Reading the interface of a minibinder against phage protein Gp37/Gp68

The starting design is a helical minibinder of 63 residues that lays its third helix across a mostly helical surface of the phage protein Gp37/Gp68 from Acaryochloris. The target sequence used here may be a single domain of that protein.

Target: MENSKIEWTHHTFNSWIGCAHNSPGCLNCYAEAMMDKRYHRVKWGKDGTRSRTSESYWKQPHKWNRKAAERGVTETVFCASLADVFEDRDDLINWRLDLFDEVIEKTPNLIWLLLTKRVDVAAKFLQFRQVPSQVWLGQSICTQRESDVVIPKLAKLQKKVGGIFLSCEPLLEPLDLSALPANWCITGGESGPSARPCDVTWIRSIRDQCKSAEIPVFIKQLGSKPVGVPKLRSAKGGDAEEWPQDLRVREFPVFG

Starting design: MKEELVKKIEKMNPDDPEENREKIIKIGKEYGLSDEEIKKLLRVMVYYFFSGEPPEKALKRYE

Co-folded model of the target and the binder:
């Protein structure tokens, strides 16, 4: 997909499809709903199936890279929305190596935003190879317990990758990110009819922590059940024109 | 040659990836491997250290 509907990235790339739940933020997982329950493309779960995407699709990042080079720009790629690149399964190891060796390393005009829920597996995999500077590693953090576990592990990787980002979404409670070993933070409330409440003071706290650490923050959405603001017209609270002015913050880091 | 390469990879210390990379490059040149063949050998090393399966099994995945 050359352009994505995700507000904070230019493209989305799924090297394969399928994953397993690994956090409280997975309760209302869109990827499982679509790929397992609706389309039956894969069986979701630890013991389920994984489906590699087509050869022609795997050529798409090279096309994106050439167009970015022709324009003299760097573009971002979210990887992955329907999988986790660092899921620890034997049948994924060669697909991950193909992604790094044949796609990521050969696309220097793309910044690869690799979002994972498995930072330990990422650390182990990246330890044994050179990592191109276009690789940014990110972790989802939805609760304080996750933050306490993940933040120290990300800190150890700051010099191994081109950047670290935090996806503090969906916010399920206030977060104290401590030393904040990151170059970028994305945050927001949960969307959908079963969305859990998000107090906007939680989002303000993330903004303030990022400001104090001089780290850009991207406030993606207030969620479908925001607390502490007048009722919003947007279903996921993603229309910033409806937000209090102080929450209208959508900053990007310097990539590269 | 392949069995000898497997034995050398099995003896490498996984806690020293930069030294192991240099060793693999040196071994590959001694065996007359091309740059592409050396890249495949480096990939086998990463697979072996990450998965823990024997390098000869990992090497078959690139053939």
């Amino acid at each position: 997909m050359e352009n994505s509907k995700i507000e904070w990235t230019h493209h989305t790339f799924n090297s394969w499809i399928g994953c397993a739940h690994n956090s409280p933020g997975c309760l209302n997982c869109y990827a499982e709903a679509m790929m397992d329950k609706r389309y039956h493309r894969v069986k979701w779960g630890k013991d389920g199936t994984r489906s590699r995407t087509s050869e022609s699709y795997w050529k798409q990042p090279h096309k994106w890279n050439r167009k970015a080079a022709e324009r003299g720009v760097t573009e971002t790629v979210f990887c992955a929305s329907l999988a986790d690149v660092f899921e620890d399964r034997d049948d994924l190891i060669n697909w991950r190596l193909d992604l790094f060796d044949e796609v990521i390393e050969k696309t220097p005009n793309l910044i690869w935003l690799l979002l994972t829920k498995r930072v330990d597996v990422a650390a182990k995999f990246l330890q044994f190879r050179q990592v191109p500077s276009q690789v940014w590693l990110g972790q989802s953090i939805c609760t304080q317990r996750e933050s306490d576990v993940v933040i120290p592990k990300l800190a150890k990787l700051q010099k191994k990758v081109g950047g670290i980002f935090l996806s503090c979404e969906p916010l399920l409670e206030p977060l104290d990110l401590s030393a904040l070993p990151a170059n970028w933070c994305i945050t927001g409330g949960e969307s959908g009819p079963s969305a859990r409440p998000c107090d906007v003071t939680w989002i303000r706290s993330i903004r303030d922590q990022c400001k104090s650490a001089e780290i850009p923050v991207f406030i993606k959405q207030l969620g479908s059940k925001p607390v502490g603001v007048p009722k919003l017209r947007s279903a996921k609270g993603g229309d910033a024109e409806e937000w209090p002015q102080d929450l209208r913050v959508r900053e990007f880091p310097v990539f590269g | 040659m392949k069995e000898e390469l497997v034995k050398k990879i099995e003896k490498m210390n996984p806690d020293d990836p930069e030294e192991n990379r240099e060793k693999i490059i040196k071994i590959g040149k001694e065996y007359g491997l091309s740059d592409e063949e050396i890249k495949k050998l480096l990939r086998v090393m990463v697979y072996y250290f990450f998965s823990g399966e024997p390098p000869e099994k990992a090497l078959k995945r690139y053939e």

Every structure described here is computed, and so is every gain, loss or lack of change; nothing is measured.

On the binder's third helix, Val46, Tyr47, Phe49 and Phe50 cover a largely hydrophobic target patch that includes Ile93, Leu97, Phe125 and Phe128. The binder's Arg43 forms salt bridges with the target's Asp98 and Asp101, and Pro17, in a binder loop, also reaches Phe128. Each design below is made from, and compared with, the best one so far, called the parent sequence.

What happens with P17Q+Y47M, when the binder's Pro17 rests on target Phe128 and its Tyr47 lies against target Ile93, Asn94 and Leu97? Predicted binding is essentially unchanged, and the parent sequence stays. Gln17 touches target Gln127 as well as Phe128, while Met47 keeps only Ile93. A gain at one site may offset a loss at the other, or both may matter little.

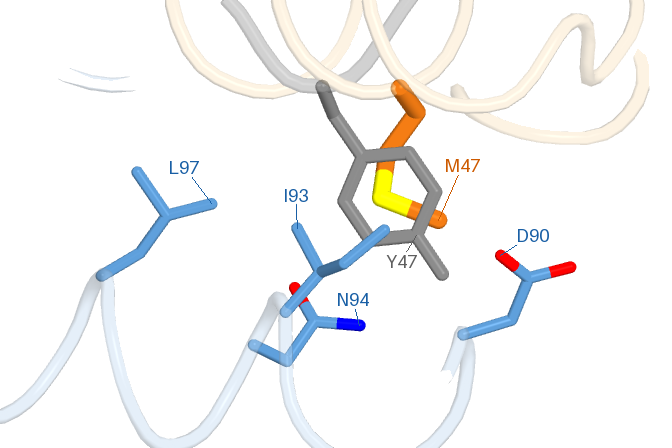
Y47M, with the old side chain in gray, the new one in orange, and target Asp90, Ile93, Asn94 and Leu97 in blue. In every panel, a dashed line is a polar contact in that particular model; the discussion ignores those that don't recur across predictions.

The binder's Ser51, on the third helix, only grazes target Ile93, so how does S51M fare? It is predicted to be strongly deleterious and is dropped. The binder can no longer be placed reliably, leaving no new contacts to inspect. One possibility is that a long, nonpolar side chain fits poorly beside the target's acidic Asp90.

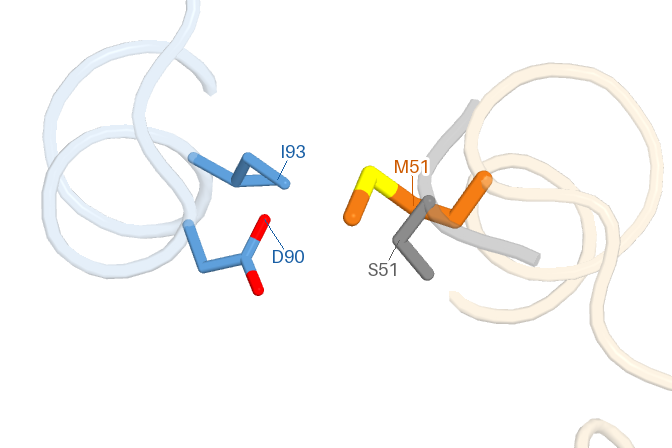
S51M beside target Asp90 and Ile93.

What about F50D, given that the binder's Phe50 nestles among target Ile93, Val121, Lys124 and Phe125, with a backbone hydrogen bond to Lys124? This design ranks far worse and is discarded. No dependable bound arrangement emerges. Burying a carboxylate among hydrophobic groups strips it of water, a cost that the nearby lysine probably cannot repay.

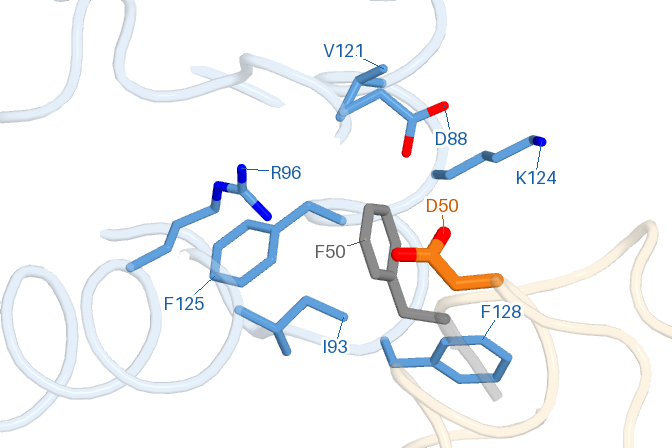
F50D amid target residues including Ile93, Val121, Lys124 and Phe125.

How does F49W+F50H compare, changing the same Phe50 along with its binder neighbor Phe49, which leans on target Phe128? Predicted binding is reduced, and neither substitution is kept. The binder's position is again uncertain. Histidine may be too polar for the patch, or tryptophan too bulky, but the two effects cannot be separated.

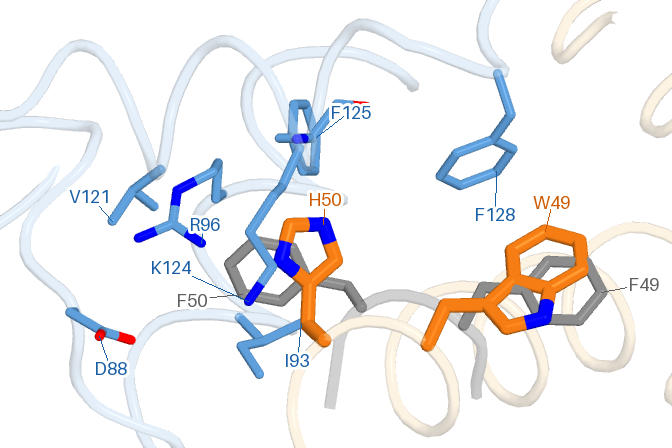
F49W+F50H near target residues including Ile93, Lys124, Phe125 and Phe128.

What does Y47H do, replacing the binder tyrosine that spans target Ile93, Asn94 and Leu97? It is predicted to improve binding and enters the parent sequence. His47 holds on to Ile93 and Asn94 but leaves Leu97, and the binder's Ser51 now meets target Asp90. A smaller, polar ring may suit the edge of the patch and let the helix settle closer.

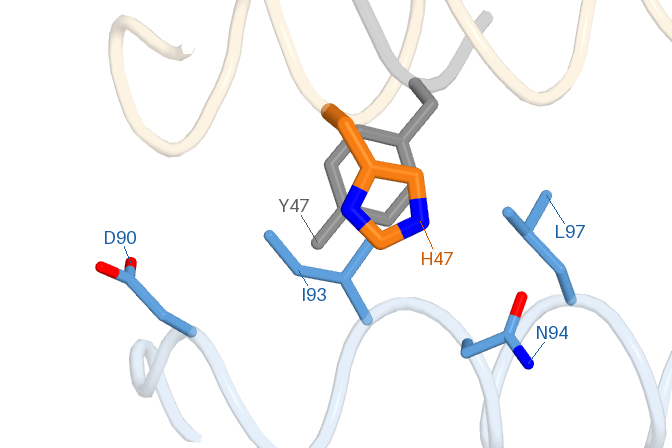
Y47H facing target Asp90, Ile93, Asn94 and Leu97.

With the binder's His47 against target Ile93 and Asn94, what follows from H47F? The design ranks worse, so histidine stays. Phe47 touches the same residues, but the contact between binder Ser51 and target Asp90 disappears. Since tyrosine and phenylalanine both trail histidine, a larger, more hydrophobic ring seems less suited here.

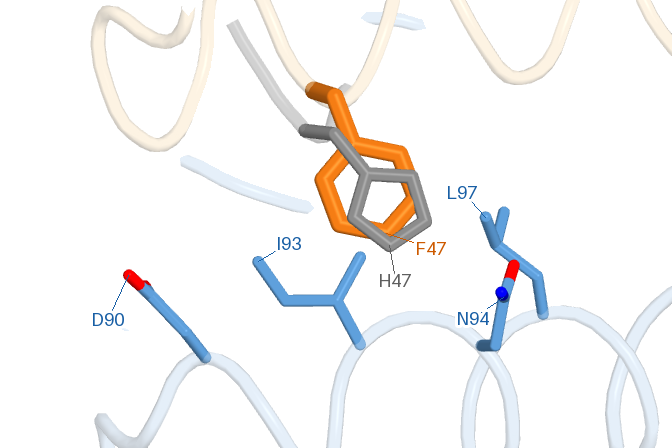
H47F with target Asp90, Ile93, Asn94 and Leu97.

In the parent sequence, Pro17 now contacts target Gln127 and Phe128, and Phe50 contacts target Ile93, Lys124 and Phe125. What comes of P17G+F50M? The pair is predicted to be beneficial, and both are carried forward. Gly17 only brushes the proline's partners, while Met50 retains those of the phenylalanine and adds Phe128. Glycine may relax the loop, and flexible methionine may mold to the patch, but neither can be credited alone.

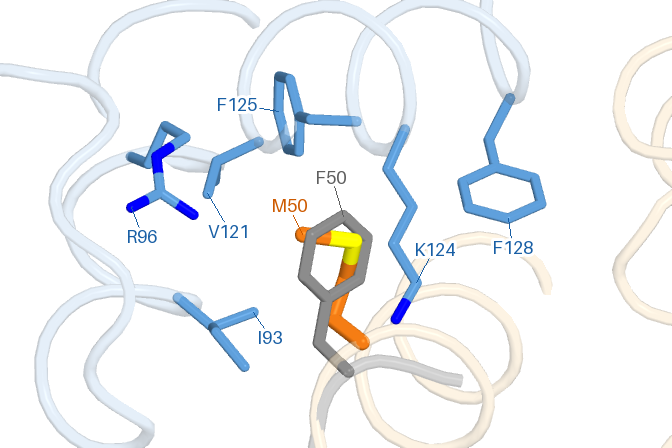
F50M among target residues including Ile93, Lys124, Phe125 and Phe128.

Glu18, on the binder's second helix, makes a backbone-to-backbone hydrogen bond with target Gln127 and a salt bridge with target Lys160, while the binder's His47 still sits on Ile93 and Asn94. How does E18R+H47N rank? It is predicted to be neutral and is not adopted. Arg18 keeps the backbone bond and trades the salt bridge for a hydrogen bond to target Gln130. Asn47 hydrogen-bonds to target Asn94, but the binder's Arg43 and Tyr62 lose their own bonds to that residue, and Arg43 stops packing against target Asp98. The new polar contacts appear simply to replace old ones.

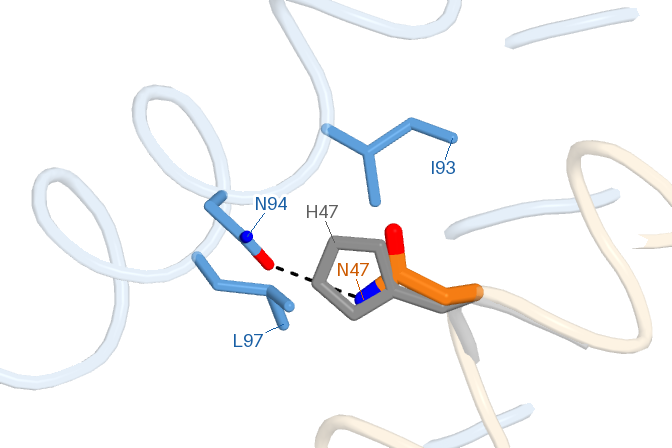
H47N next to target Ile93, Asn94 and Leu97.

What is the effect of G17H+K39Y, where binder Gly17 skims target Gln127 and Phe128, and Lys39, on the binder's third helix, touches target Asp101 and pairs with Glu102? The combination is predicted to impair binding and is set aside. His17 fills in against Gln127 and Phe128, and Tyr39 hydrogen-bonds to Asp101, but the Glu102 salt bridge is gone. Elsewhere on the binder, His47 swaps packing for a hydrogen bond at target Asn94, Met50 gains a backbone bond to target Lys124, and Arg43 loses its bond to the target's Leu97 backbone and its packing against Asp98. Losing a positive charge beside this acidic stretch may outweigh the additions, though losing the loop glycine could also contribute.

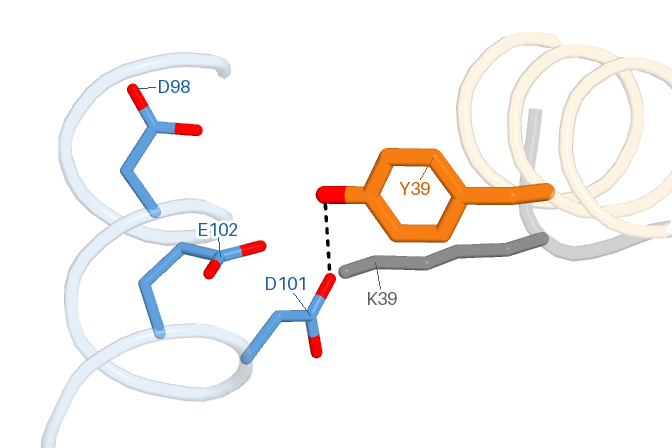
K39Y opposite target Asp98, Asp101 and Glu102.

The binder's Arg43 hydrogen-bonds to target Asn94 and the Leu97 backbone, lies along Leu97 and Asp98, and forms salt bridges with Asp98 and Asp101. Where does R43V land? Predicted binding is sharply reduced, and arginine stays. The complex can no longer be modelled with confidence. Short, uncharged valine can supply neither the salt bridges nor the side-chain hydrogen bonds, which suggests that this network anchors the helix.

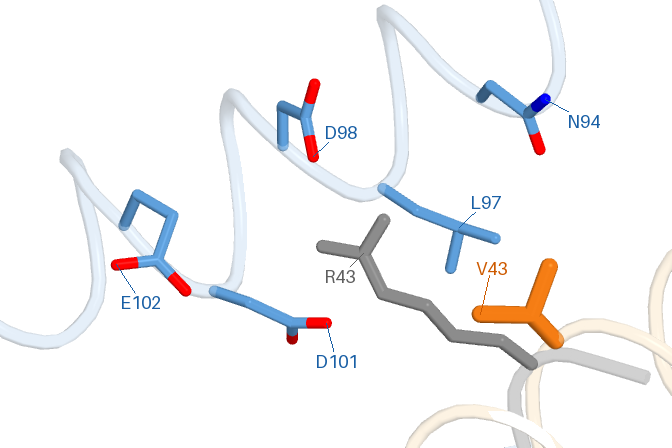
R43V with target Asn94, Leu97, Asp98, Asp101 and Glu102.

What of M50V+S51R, with binder Met50 against target Ile93, Lys124, Phe125 and Phe128, and binder Ser51 against target Asp90? The pair is predicted to be harmless but brings no advantage, so the parent sequence stands. Val50 reaches only Lys124 and Phe125. Arg51 stretches over target Asp88, Arg89, Asp90 and Ile93, forming salt bridges with both aspartates and a hydrogen bond to the Asp88 backbone. The binder's Ile24, Leu42 and Val46 gain hydrophobic contacts, while its Lys39 lets go of target Asp101 and Glu102, and its Arg43 of Asn94. Gains and losses plausibly cancel. Position 51 can evidently hold a long side chain in this setting, perhaps because the charge matches or because valine makes room.

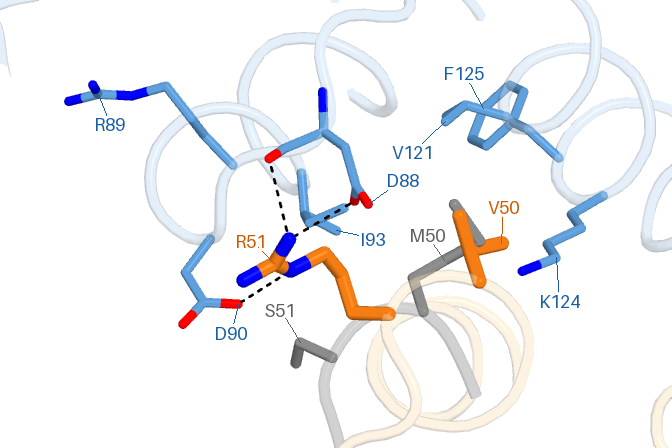
M50V+S51R near target residues including Asp88, Asp90, Ile93, Lys124 and Phe125.

And what does S51A do to the same binder serine beside target Asp90? It is predicted to be helpful and joins the parent sequence. Ala51 still touches Asp90, so the contacts do not explain the gain. Alanine's greater tendency to form a helix is one possible cause.

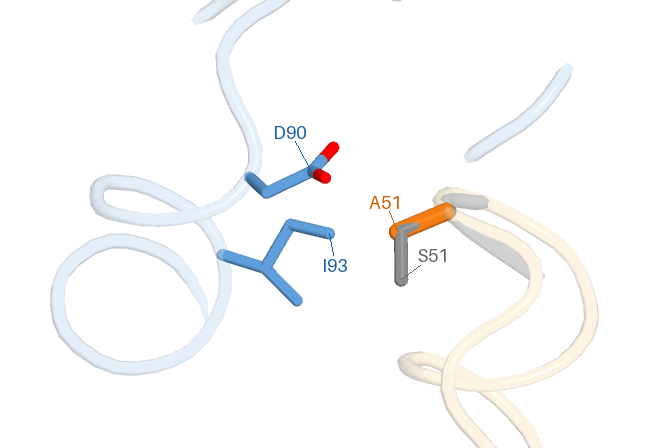
S51A beside target Asp90 and Ile93.

How does K2L+R21Y fare, when Lys2 on the binder's first helix has no lasting target contact and Arg21 on its second rests on target Phe128 and Arg129? Predicted binding is improved, and both substitutions are kept. Leu2 has no regular partner either, while Tyr21 lies against target Arg129 and Gln130. Target Phe128 gains a contact from binder Pro14 and loses one from binder Val46. Removing a positive charge next to Arg129 may relieve repulsion, although an indirect contribution from Leu2 cannot be excluded.

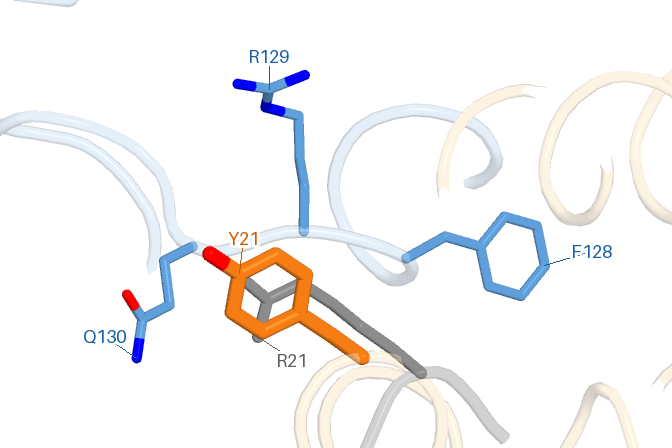
R21Y alongside target Phe128, Arg129 and Gln130.

The binder's Met50 now touches target Lys124, Phe125 and Phe128, so what does restoring the ring with M50F do? Predicted binding is about unchanged, and the parent sequence keeps methionine. Phe50 adds target Ile93, and binder Lys39 touches target Asp101. However, binder Pro14 leaves Phe128, and binder Glu18 exchanges its backbone bond to target Gln127 for simple packing. Either hydrophobic side chain seems to serve at position 50.

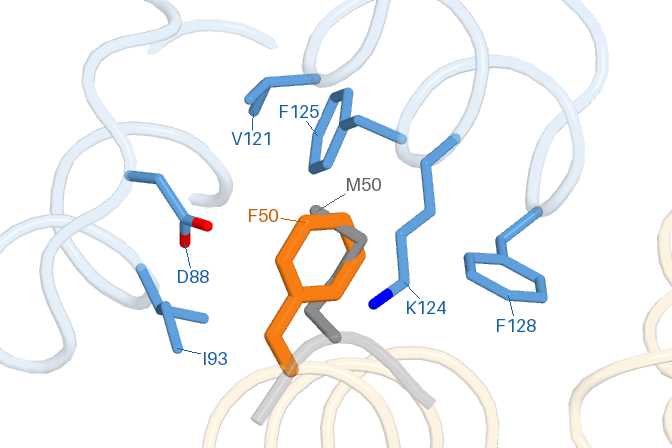
M50F among target residues including Ile93, Lys124, Phe125 and Phe128.

What happens with E18Y+M50F, which changes that same methionine along with binder Glu18, a residue that bonds to the target's Gln127 backbone, touches Arg129 and Gln130, and pairs with Lys160? This design ranks better, and both substitutions are adopted. Tyr18 keeps all of those contacts except the salt bridge, and Phe50 again adds target Ile93. Binder Pro14 leaves target Phe128, while binder Lys39 touches target Asp101 and comes near the like-charged Lys106. Because M50F alone is predicted to be neutral, the gain points to Tyr18, by itself or together with Phe50. Its broad ring may cover the target loop better, though it finds no new partner.

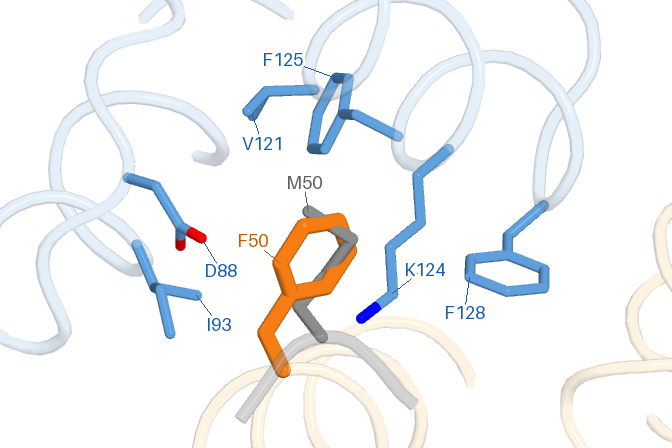
M50F, from E18Y+M50F, with target residues including Ile93, Lys124, Phe125 and Phe128.

That design is the best overall, with predicted binding far better than at the start and a confidently modelled interface. It carries K2L+P17G+E18Y+R21Y+Y47H+S51A, with position 50 back at its original phenylalanine.

Final design: MLEELVKKIEKMNPDDGYENYEKIIKIGKEYGLSDEEIKKLLRVMVHYFFAGEPPEKALKRYE

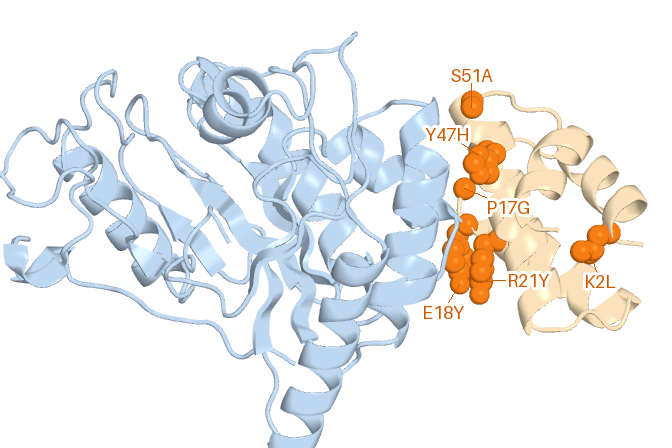
The whole final complex, with the target in pale blue, the binder in pale orange, and side chains that differ from the start as orange spheres.

Against this target, the predictions favor a helix that is positive where the target is acidic and nonpolar where it is hydrophobic. The binder's Arg43 is the clearest anchor, pairing with target Asp98 and Asp101, and its Lys39 extends the match to Glu102. Binder position 50 does well with phenylalanine or methionine against target Lys124, Phe125 and Phe128, with the binder's Met45, Val46 and Phe49 covering more of the patch.

Around that core, they favor a compact polar residue such as histidine at binder position 47, near the hydrogen bonds that binder Arg43 and Tyr62 make with target Asn94, and alanine at 51. Tyrosines at 18 and 21, facing target Arg129 and Gln130, and glycine at 17 also belong to better-ranked designs, though each arrives with another substitution. The predictions argue against valine at 43, aspartate at 50, methionine at 51, and phenylalanine or tyrosine at 47. Less directly, they also discourage histidine at 50 and giving up the positive charge at 39.